The target is a GIY-YIG catalytic domain-containing protein from Brevundimonas.

Target sequence: MLAEFQMYPARSLASSWAEVVEGPGCYIMVLLDHENEVNAALLSHASEVPVFAMWPLLYVGATGDNLRARLKNHLGLETRASSLRQSAGLLLQDSLGLHVHPIAGERYFCFSDETILTEWLLENTLVGICPHDDPFSLEDQFLAAQPGLFNISGCAPTPITHRLRSLRDRASGRHLQ

Starting binder sequence: QTNAEQLENVRNHQRDHSPDIKADGKEKIDNMDDLSPEEKEEKFEKYLKVVDRIQKKINRKVERQKAKEAAEAQ

This is the structural model for those sequences.
Amino acid sequence: MLAEFQMYPARSLASSWAEVVEGPGCYIMVLLDHENEVNAALLSHASEVPVFAMWPLLYVGATGDNLRARLKNHLGLETRASSLRQSAGLLLQDSLGLHVHPIAGERYFCFSDETILTEWLLENTLVGICPHDDPFSLEDQFLAAQPGLFNISGCAPTPITHRLRSLRDRASGRHLQ
Amino acid sequence: QTNAEQLENVRNHQRDHSPDIKADGKEKIDNMDDLSPEEKEEKFEKYLKVVDRIQKKINRKVERQKAKEAAEAQ
Repeated sequence: MLAEFQMYPARSLASSWAEVVEGPGCYIMVLLDHENEVNAALLSHASEVPVFAMWPLLYVGATGDNLRARLKNHLGLETRASSLRQSAGLLLQDSLGLHVHPIAGERYFCFSDETILTEWLLENTLVGICPHDDPFSLEDQFLAAQPGLFNISGCAPTPITHRLRSLRDRASGRHLQ
Repeated sequence: QTNAEQLENVRNHQRDHSPDIKADGKEKIDNMDDLSPEEKEEKFEKYLKVVDRIQKKINRKVERQKAKEAAEAQ
């Protein structure tokens, strides 16, 4: 249901953080356009692409604290601190040429790759924002009905969530074969 | 709200914030200590092309959705 989300280009949020609402709430991320090769490849990871209104749905999230701070983190440069970015980076890594940093304790991607991922997010996504006093209950309702492509926690297991968990576990452990 | 009205709100937001988006990009690029003035100018020109590309995508989607909803109302 679209009724309660205000939708914004991700670039607009990242350029005017002081204007983004604070406080608790839910947010979604959707794909603006899927007619190019990179975005088509991203969507090919799913047998059925999740949809929110007219857009492929990438992520549903919530915070009990501060919407502005949470979104600033997701659209920043620190993939290690962002489940959204970890999923996006792992699914886009071949198409964007991203490489998980081999050394434990370092950045998730090197700085130049973090920048490439952020540029992809800012150019290709819209973010919906819904301030809400009970954001985790609302998030649970959305995740039960329709999780996004990047969602792992709070979702029914699917082949892509298993793949994402495995990829994330390896990236966190920096497995040196 | 219809899907076309929601897309129109997205377009209006992008348009209204375009000066802030350009100023923010300029400020961030100017603060890159490892770039020459010429490299900063080139990077800013590329940034402006990205901003323009985003706006054109949104404009096209608004017009397609309006046309779709007008056809469905008949």

None of these binders has been made or tested; all structures and binding effects are computed predictions.

With p.Val10Phe, the binder is expected to bind far less tightly. Val10, in the binder's first helix, rests against the target's Met7 and Pro9, whereas the variant cannot be placed reliably on the target. An aromatic ring is probably too bulky for this spot.

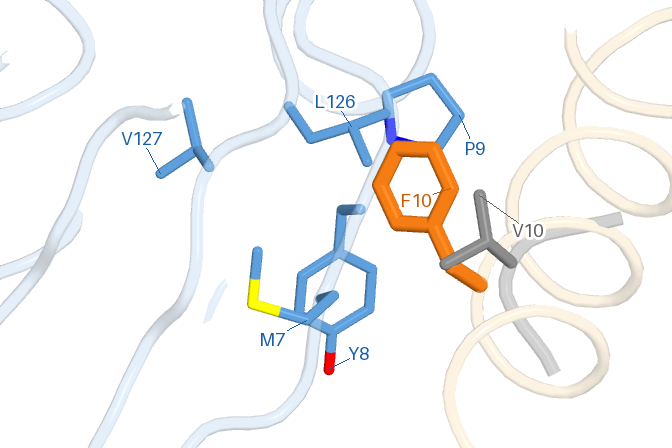
The p.Val10Phe variant is laid onto the parent's pose near the target's Met7, Pro9 and Leu126, with the old side chain gray, the new one orange and target residues blue. Here and below, any dashes link polar atoms that lie close in one sampled model; the text counts only contacts that most of the models share.

By the model's reckoning, the p.Lys57Glu variant is a weaker binder than the parent sequence. Both side chains at this second-helix position lie against the target's Leu32 and Asp33, but glutamate brings a negative charge close to the aspartate. Repulsion is the likely cost.

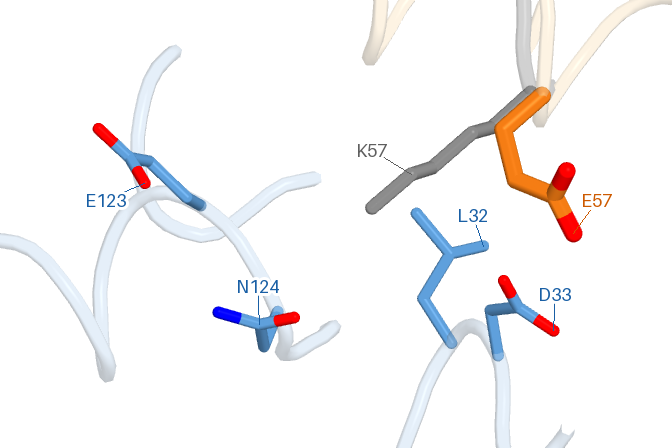
The p.Lys57Glu site is shown with the target's Leu32 and Asp33.

In silico, the p.Gln65Arg variant's affinity declines relative to the parent sequence. Gln65, late in the binder's second helix, only grazes the target's Met54, and arginine finds no lasting partner. Elsewhere, the binder's Asn3 gains the target's Ala53 while its Gln6 loses the target's Met7. These shifts do not clearly explain the decline.

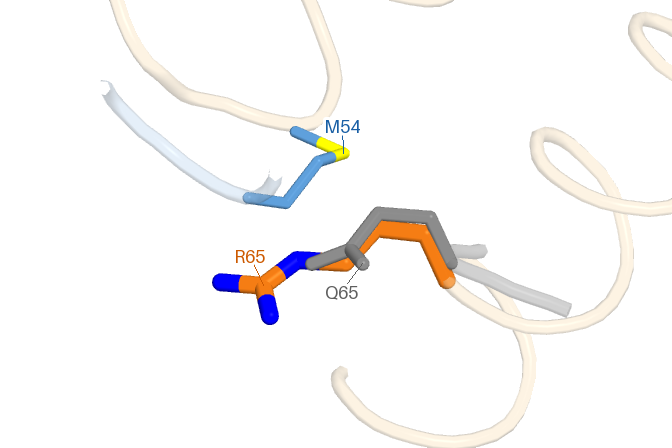
The p.Gln65Arg site is shown with the target's Met54.

The predicted affinity conferred by p.Ile21Tyr and p.Tyr47Lys together trails far behind that of the parent sequence. The binder's Ile21 sits against the target's helical Arg11, Ser12 and Ser15, and its Tyr47 brushes Arg11 and Ser15 from the second helix. The variant has no dependable binding pose. Tyrosine may crowd the patch, or lysine may be repelled by the target's Arg11, but the effects cannot be separated.

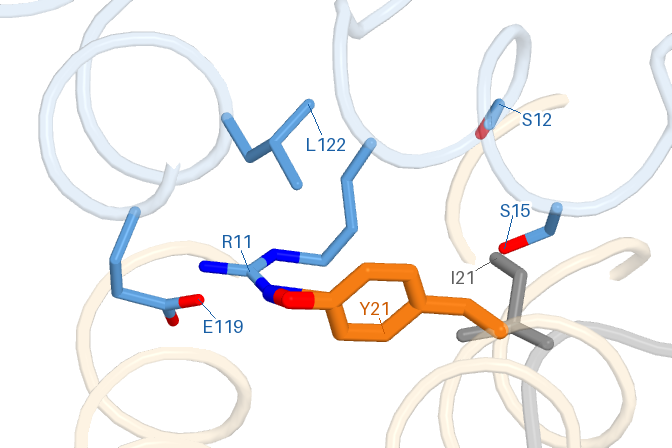
The p.Ile21Tyr site is shown with the target's Arg11, Ser12 and Ser15.

Of the parent sequence and the p.Val10Ile variant, the better predicted binder is the parent. Isoleucine keeps valine's contacts with the target's Met7 and Pro9 and also reaches its Trp55 and Leu126. More contact does not help here. Taken with the phenylalanine result, this suggests a snug site where even one extra carbon disturbs how the helix sits.

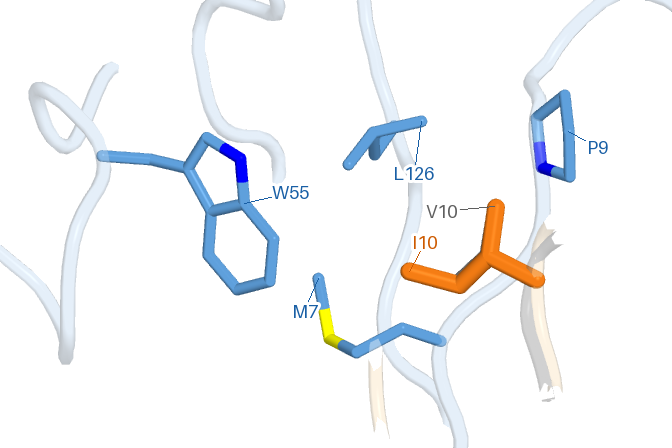
The p.Val10Ile site is shown with the target's Met7, Pro9, Trp55 and Leu126.

Combining p.Ile21Glu with p.Arg60Asn makes the binder bind much worse in the model, and no trustworthy pose emerges. Glutamate puts a charge where the binder's Ile21 offers a nonpolar surface to the target's Arg11, Ser12 and Ser15. Asparagine removes a positive charge that skims the target's Asp33. Either change could be responsible.

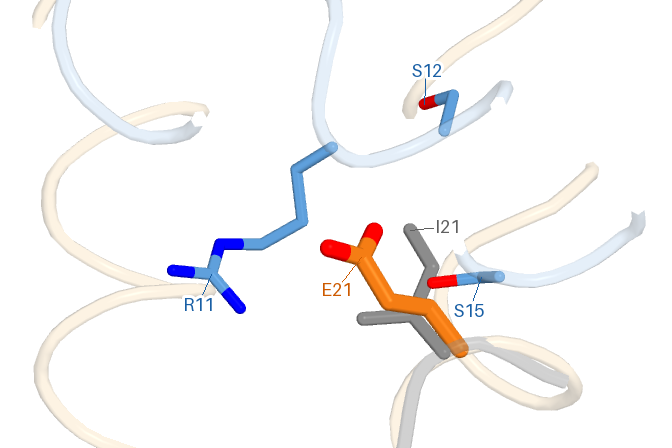
The p.Ile21Glu site is shown with the target's Arg11, Ser12 and Ser15.

With p.Tyr47Gln, the binder is expected to bind far less tightly. Tyrosine's light touch on the target's Arg11 and Ser15 disappears, as does the contact between the binder's Gln6 and the target's Met7. That seems too little for so large a drop, so the ring may also brace the binder's helices. Losing it could likewise have hurt the earlier variant carrying Lys47.

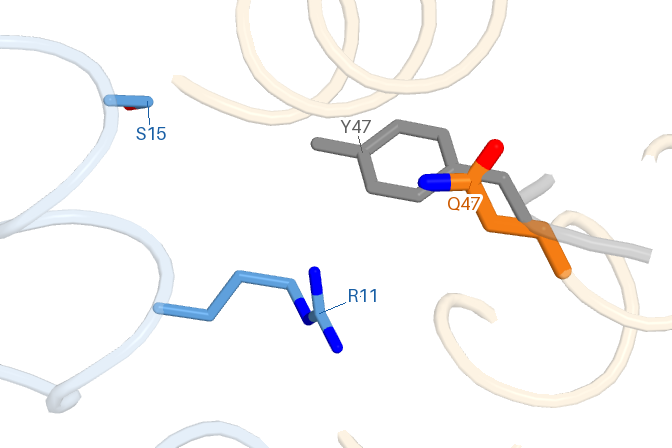
The p.Tyr47Gln site is shown with the target's Arg11 and Ser15.

By the model's reckoning, the p.Ile58Val variant is a weaker binder than the parent sequence. The shorter side chain still meets the target's Leu32, and the binder's Tyr47 settles against the target's Arg11. However, the binder's Gln14 loses its hydrogen bond to the target's Ser12, and its Arg64 loses a salt bridge to the target's Glu35. Valine may fill the space less well and let the helices shift.

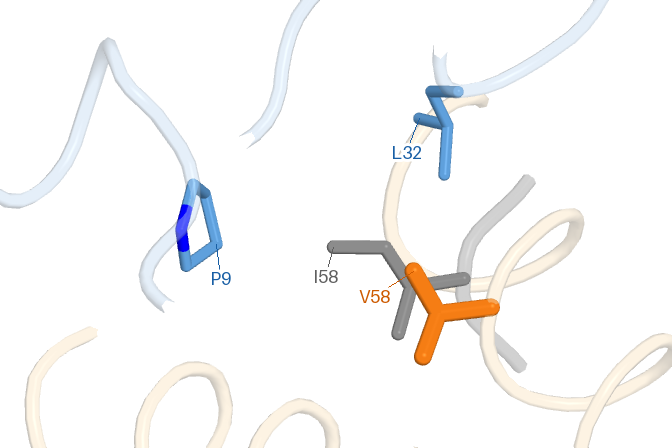
The p.Ile58Val site is shown with the target's Pro9 and Leu32.

In silico, the p.Lys61Met variant's affinity improves over the parent sequence. Lys61, in the binder's second helix, lies against the target's Leu32 and Asp33 and hydrogen-bonds to the Leu32 backbone. Methionine keeps only the side-on contact with Leu32, which plausibly suits an uncharged, flexible chain better. The binder's Val10 also gains the target's Leu126, and its Asp20 bonds to the target's Ser16, although other contacts fade, including that of the binder's Ile54 with the target's Glu123. This variant becomes the parent sequence.

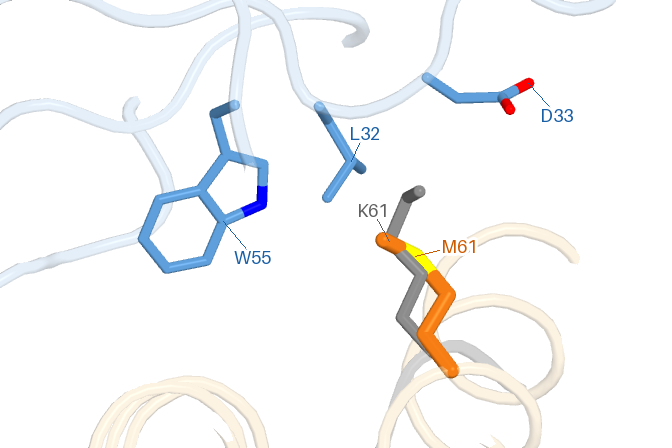
The p.Lys61Met site is shown with the target's Leu32, Asp33 and Trp55.

The computed affinity conferred by p.Lys57Gly falls far short of the parent sequence's. In this parent, the binder's Lys57 forms a salt bridge with the target's Asp33, which glycine scarcely reaches. Glycine also tends to destabilize helices. A salt bridge gained between the binder's Arg53 and the target's Glu123 does not compensate. Both substitutions at position 57 point to the value of a positive charge there.

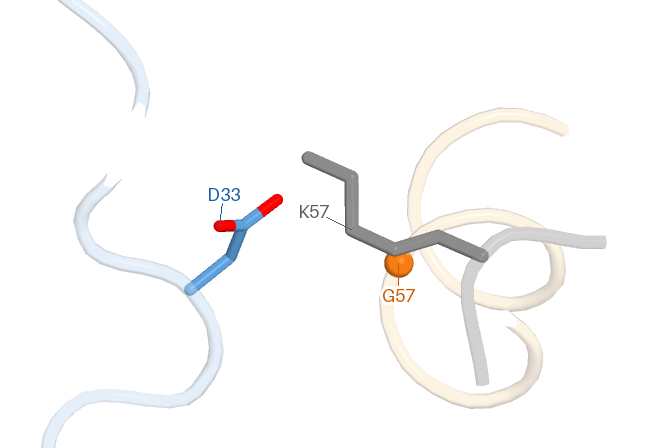
The p.Lys57Gly site is shown with the target's Asp33.

Between the parent sequence and the p.Ile21Leu variant, the better predicted binder is the parent, by a wide margin. Isoleucine contacts the target's Arg11 and Ser12, while leucine holds only Arg11. Nearby, the binder's His17 and Asp20 lose their hydrogen bonds to the target's Glu19 and Ser16, respectively. The two side chains are isomers, so the position of the branch probably matters for seating this end of the helix.

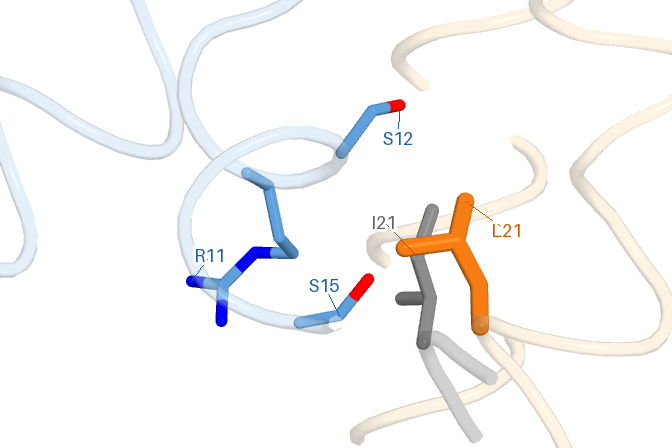
The p.Ile21Leu site is shown with the target's Arg11, Ser12 and Ser15.

Together, p.Asn9Trp and p.Asp24Asn make the binder bind worse in the model. Both lie in the first helix. Tryptophan reaches the target's Gln6 and Tyr8 from a position that had no stable contact, and Asn24 touches the target's Ser15 just as aspartate does. The binder's Leu7 loses the target's Trp55, while the binder's own Gln6 gains it. The contacts do not reveal which mutation is costly.

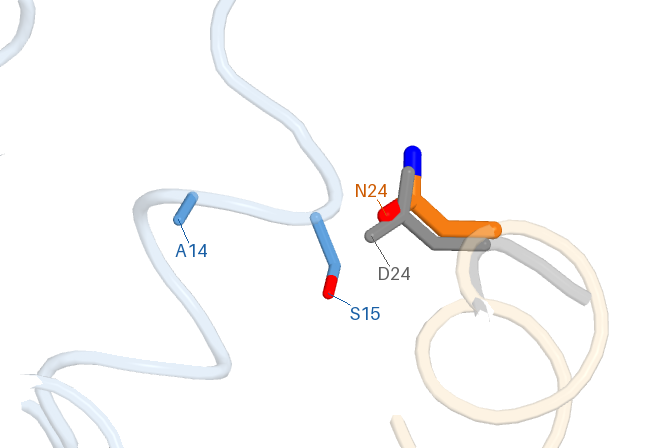
The p.Asp24Asn site is shown with the target's Ala14 and Ser15.

With p.Ile54Gln, the binder is expected to bind more tightly. In the parent sequence, this second-helix isoleucine makes only glancing contact with the target's Leu32 and Glu123. Glutamine lies against Glu123 and hydrogen-bonds to the target's Arg11 and to the backbone of its Leu122 and Glu123. An amide can both donate and accept hydrogen bonds, so it likely satisfies polar groups that isoleucine cannot. The binder's Val50 loses touch with the target's Glu123. This variant is the new parent sequence.

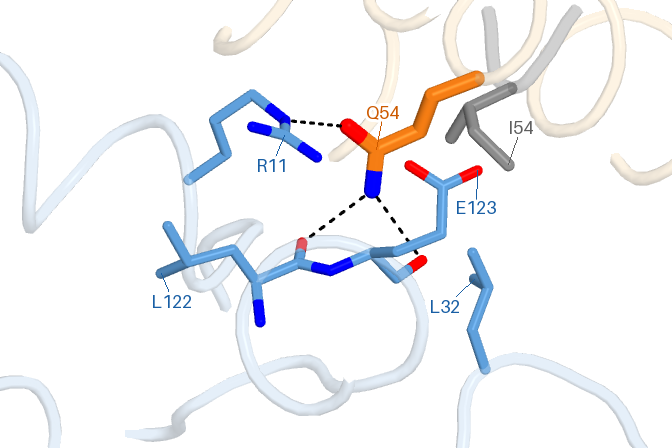
The p.Ile54Gln site is shown with the target's Arg11, Leu32, Leu122 and Glu123.

By the model's reckoning, the variant with p.Gln6Trp and p.Val50Asn is a much weaker binder than the parent sequence. In the first helix, tryptophan presses against the target's Met7, Phe52, Ala53 and Trp55, which glutamine only skirts. In the second, asparagine settles against the target's Glu123, where valine makes faint contact. Both positions gain contact, so the loss has no evident explanation and cannot be assigned to either.

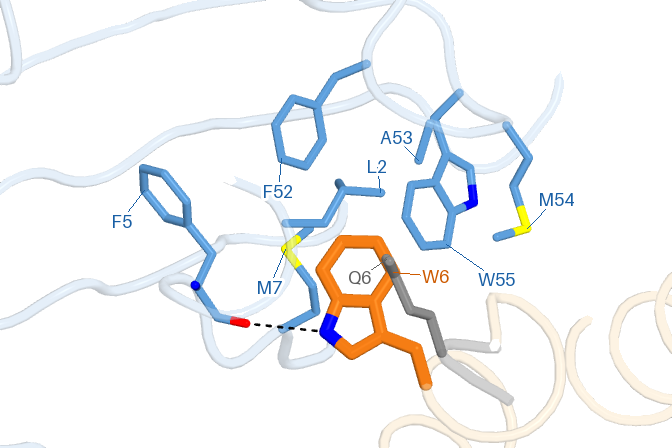
The p.Gln6Trp site is shown with the target's Met7, Phe52, Ala53 and Trp55.

In silico, affinity with p.Ile58Leu and p.Ala70Glu improves over the parent sequence. Leucine meets the target's Leu32 as isoleucine does, and binder position 70 has no steady contact before or after. The binder's His13 gains contact with the target's Pro9 and a hydrogen bond to its Ser12, while the binder's Asp20 and Asp24 let go of the target's Ser16 and Ser15. Leucine may reseat the helices, or glutamate may act through overall charge, but neither is tested alone. Both mutations are carried forward.

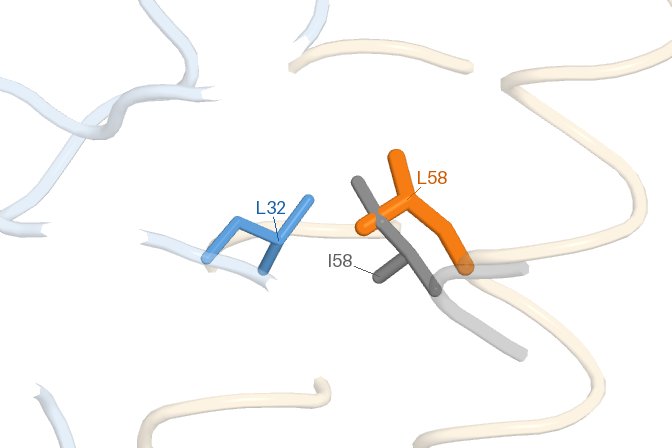
The p.Ile58Leu site is shown with the target's Leu32.

The predicted affinity conferred by p.Ile21Leu trails that of this updated parent sequence. Leucine keeps the target's Arg11 and Ser15 but again loses Ser12. The binder's Asp24 regains the target's Ser15, while its His13 gives up Pro9 and Ser12 on the target. The penalty is smaller than before, but the repeat supports a preference for isoleucine's shape.

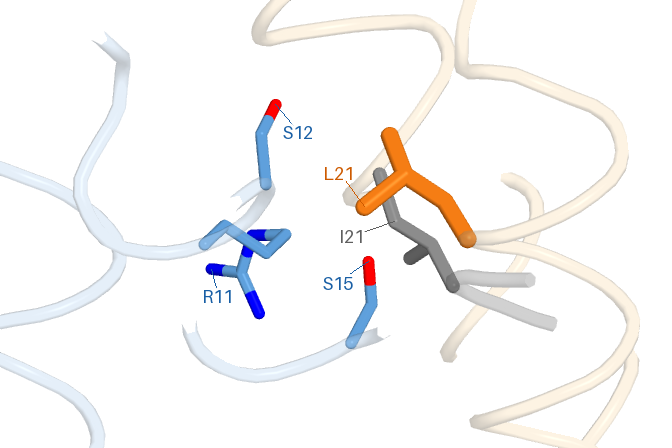
The p.Ile21Leu site is shown with the target's Arg11, Ser12 and Ser15.

The best design carries p.Ile54Gln, p.Ile58Leu, p.Lys61Met and p.Ala70Glu. It is predicted to bind far better than the starting binder, and its interface is modelled with confidence.

Final binder sequence: QTNAEQLENVRNHQRDHSPDIKADGKEKIDNMDDLSPEEKEEKFEKYLKVVDRQQKKLNRMVERQKAKEEAEAQ

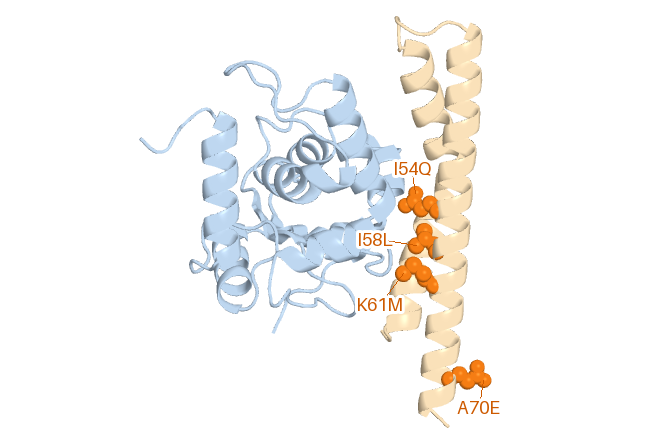
The final complex is shown with the target pale blue, the binder pale orange and side chains that differ from the start as orange spheres.

On the binder's first helix, the predictions favor close fit over added bulk. They prefer a small valine at position 10, against the target's Met7, Pro9 and Leu126, and isoleucine at 21, against its Arg11, Ser12 and Ser15. Between them, the binder's His13 and His17 hydrogen-bond to the target's Ser12 and Glu19, though neither is varied here.

On the second helix, they favor glutamine at 54 for the target's Arg11 and the backbone of Leu122 and Glu123, and lysine at 57 for its Asp33. The target's Leu32 is best served by nonpolar side chains: methionine at 61 and leucine at 58, the latter supported only alongside the binder's Glu70. The binder's Tyr47 and Gln65 are worth keeping despite their modest contacts.

The predictions argue against larger residues at binder position 10, leucine at 21, an acid or glycine at 57, and a shorter side chain at 58. They also discourage judging a mutation by added contact alone, since the variants with Ile10, Trp9 or Trp6 all gain contact at the mutated site yet are expected to bind worse.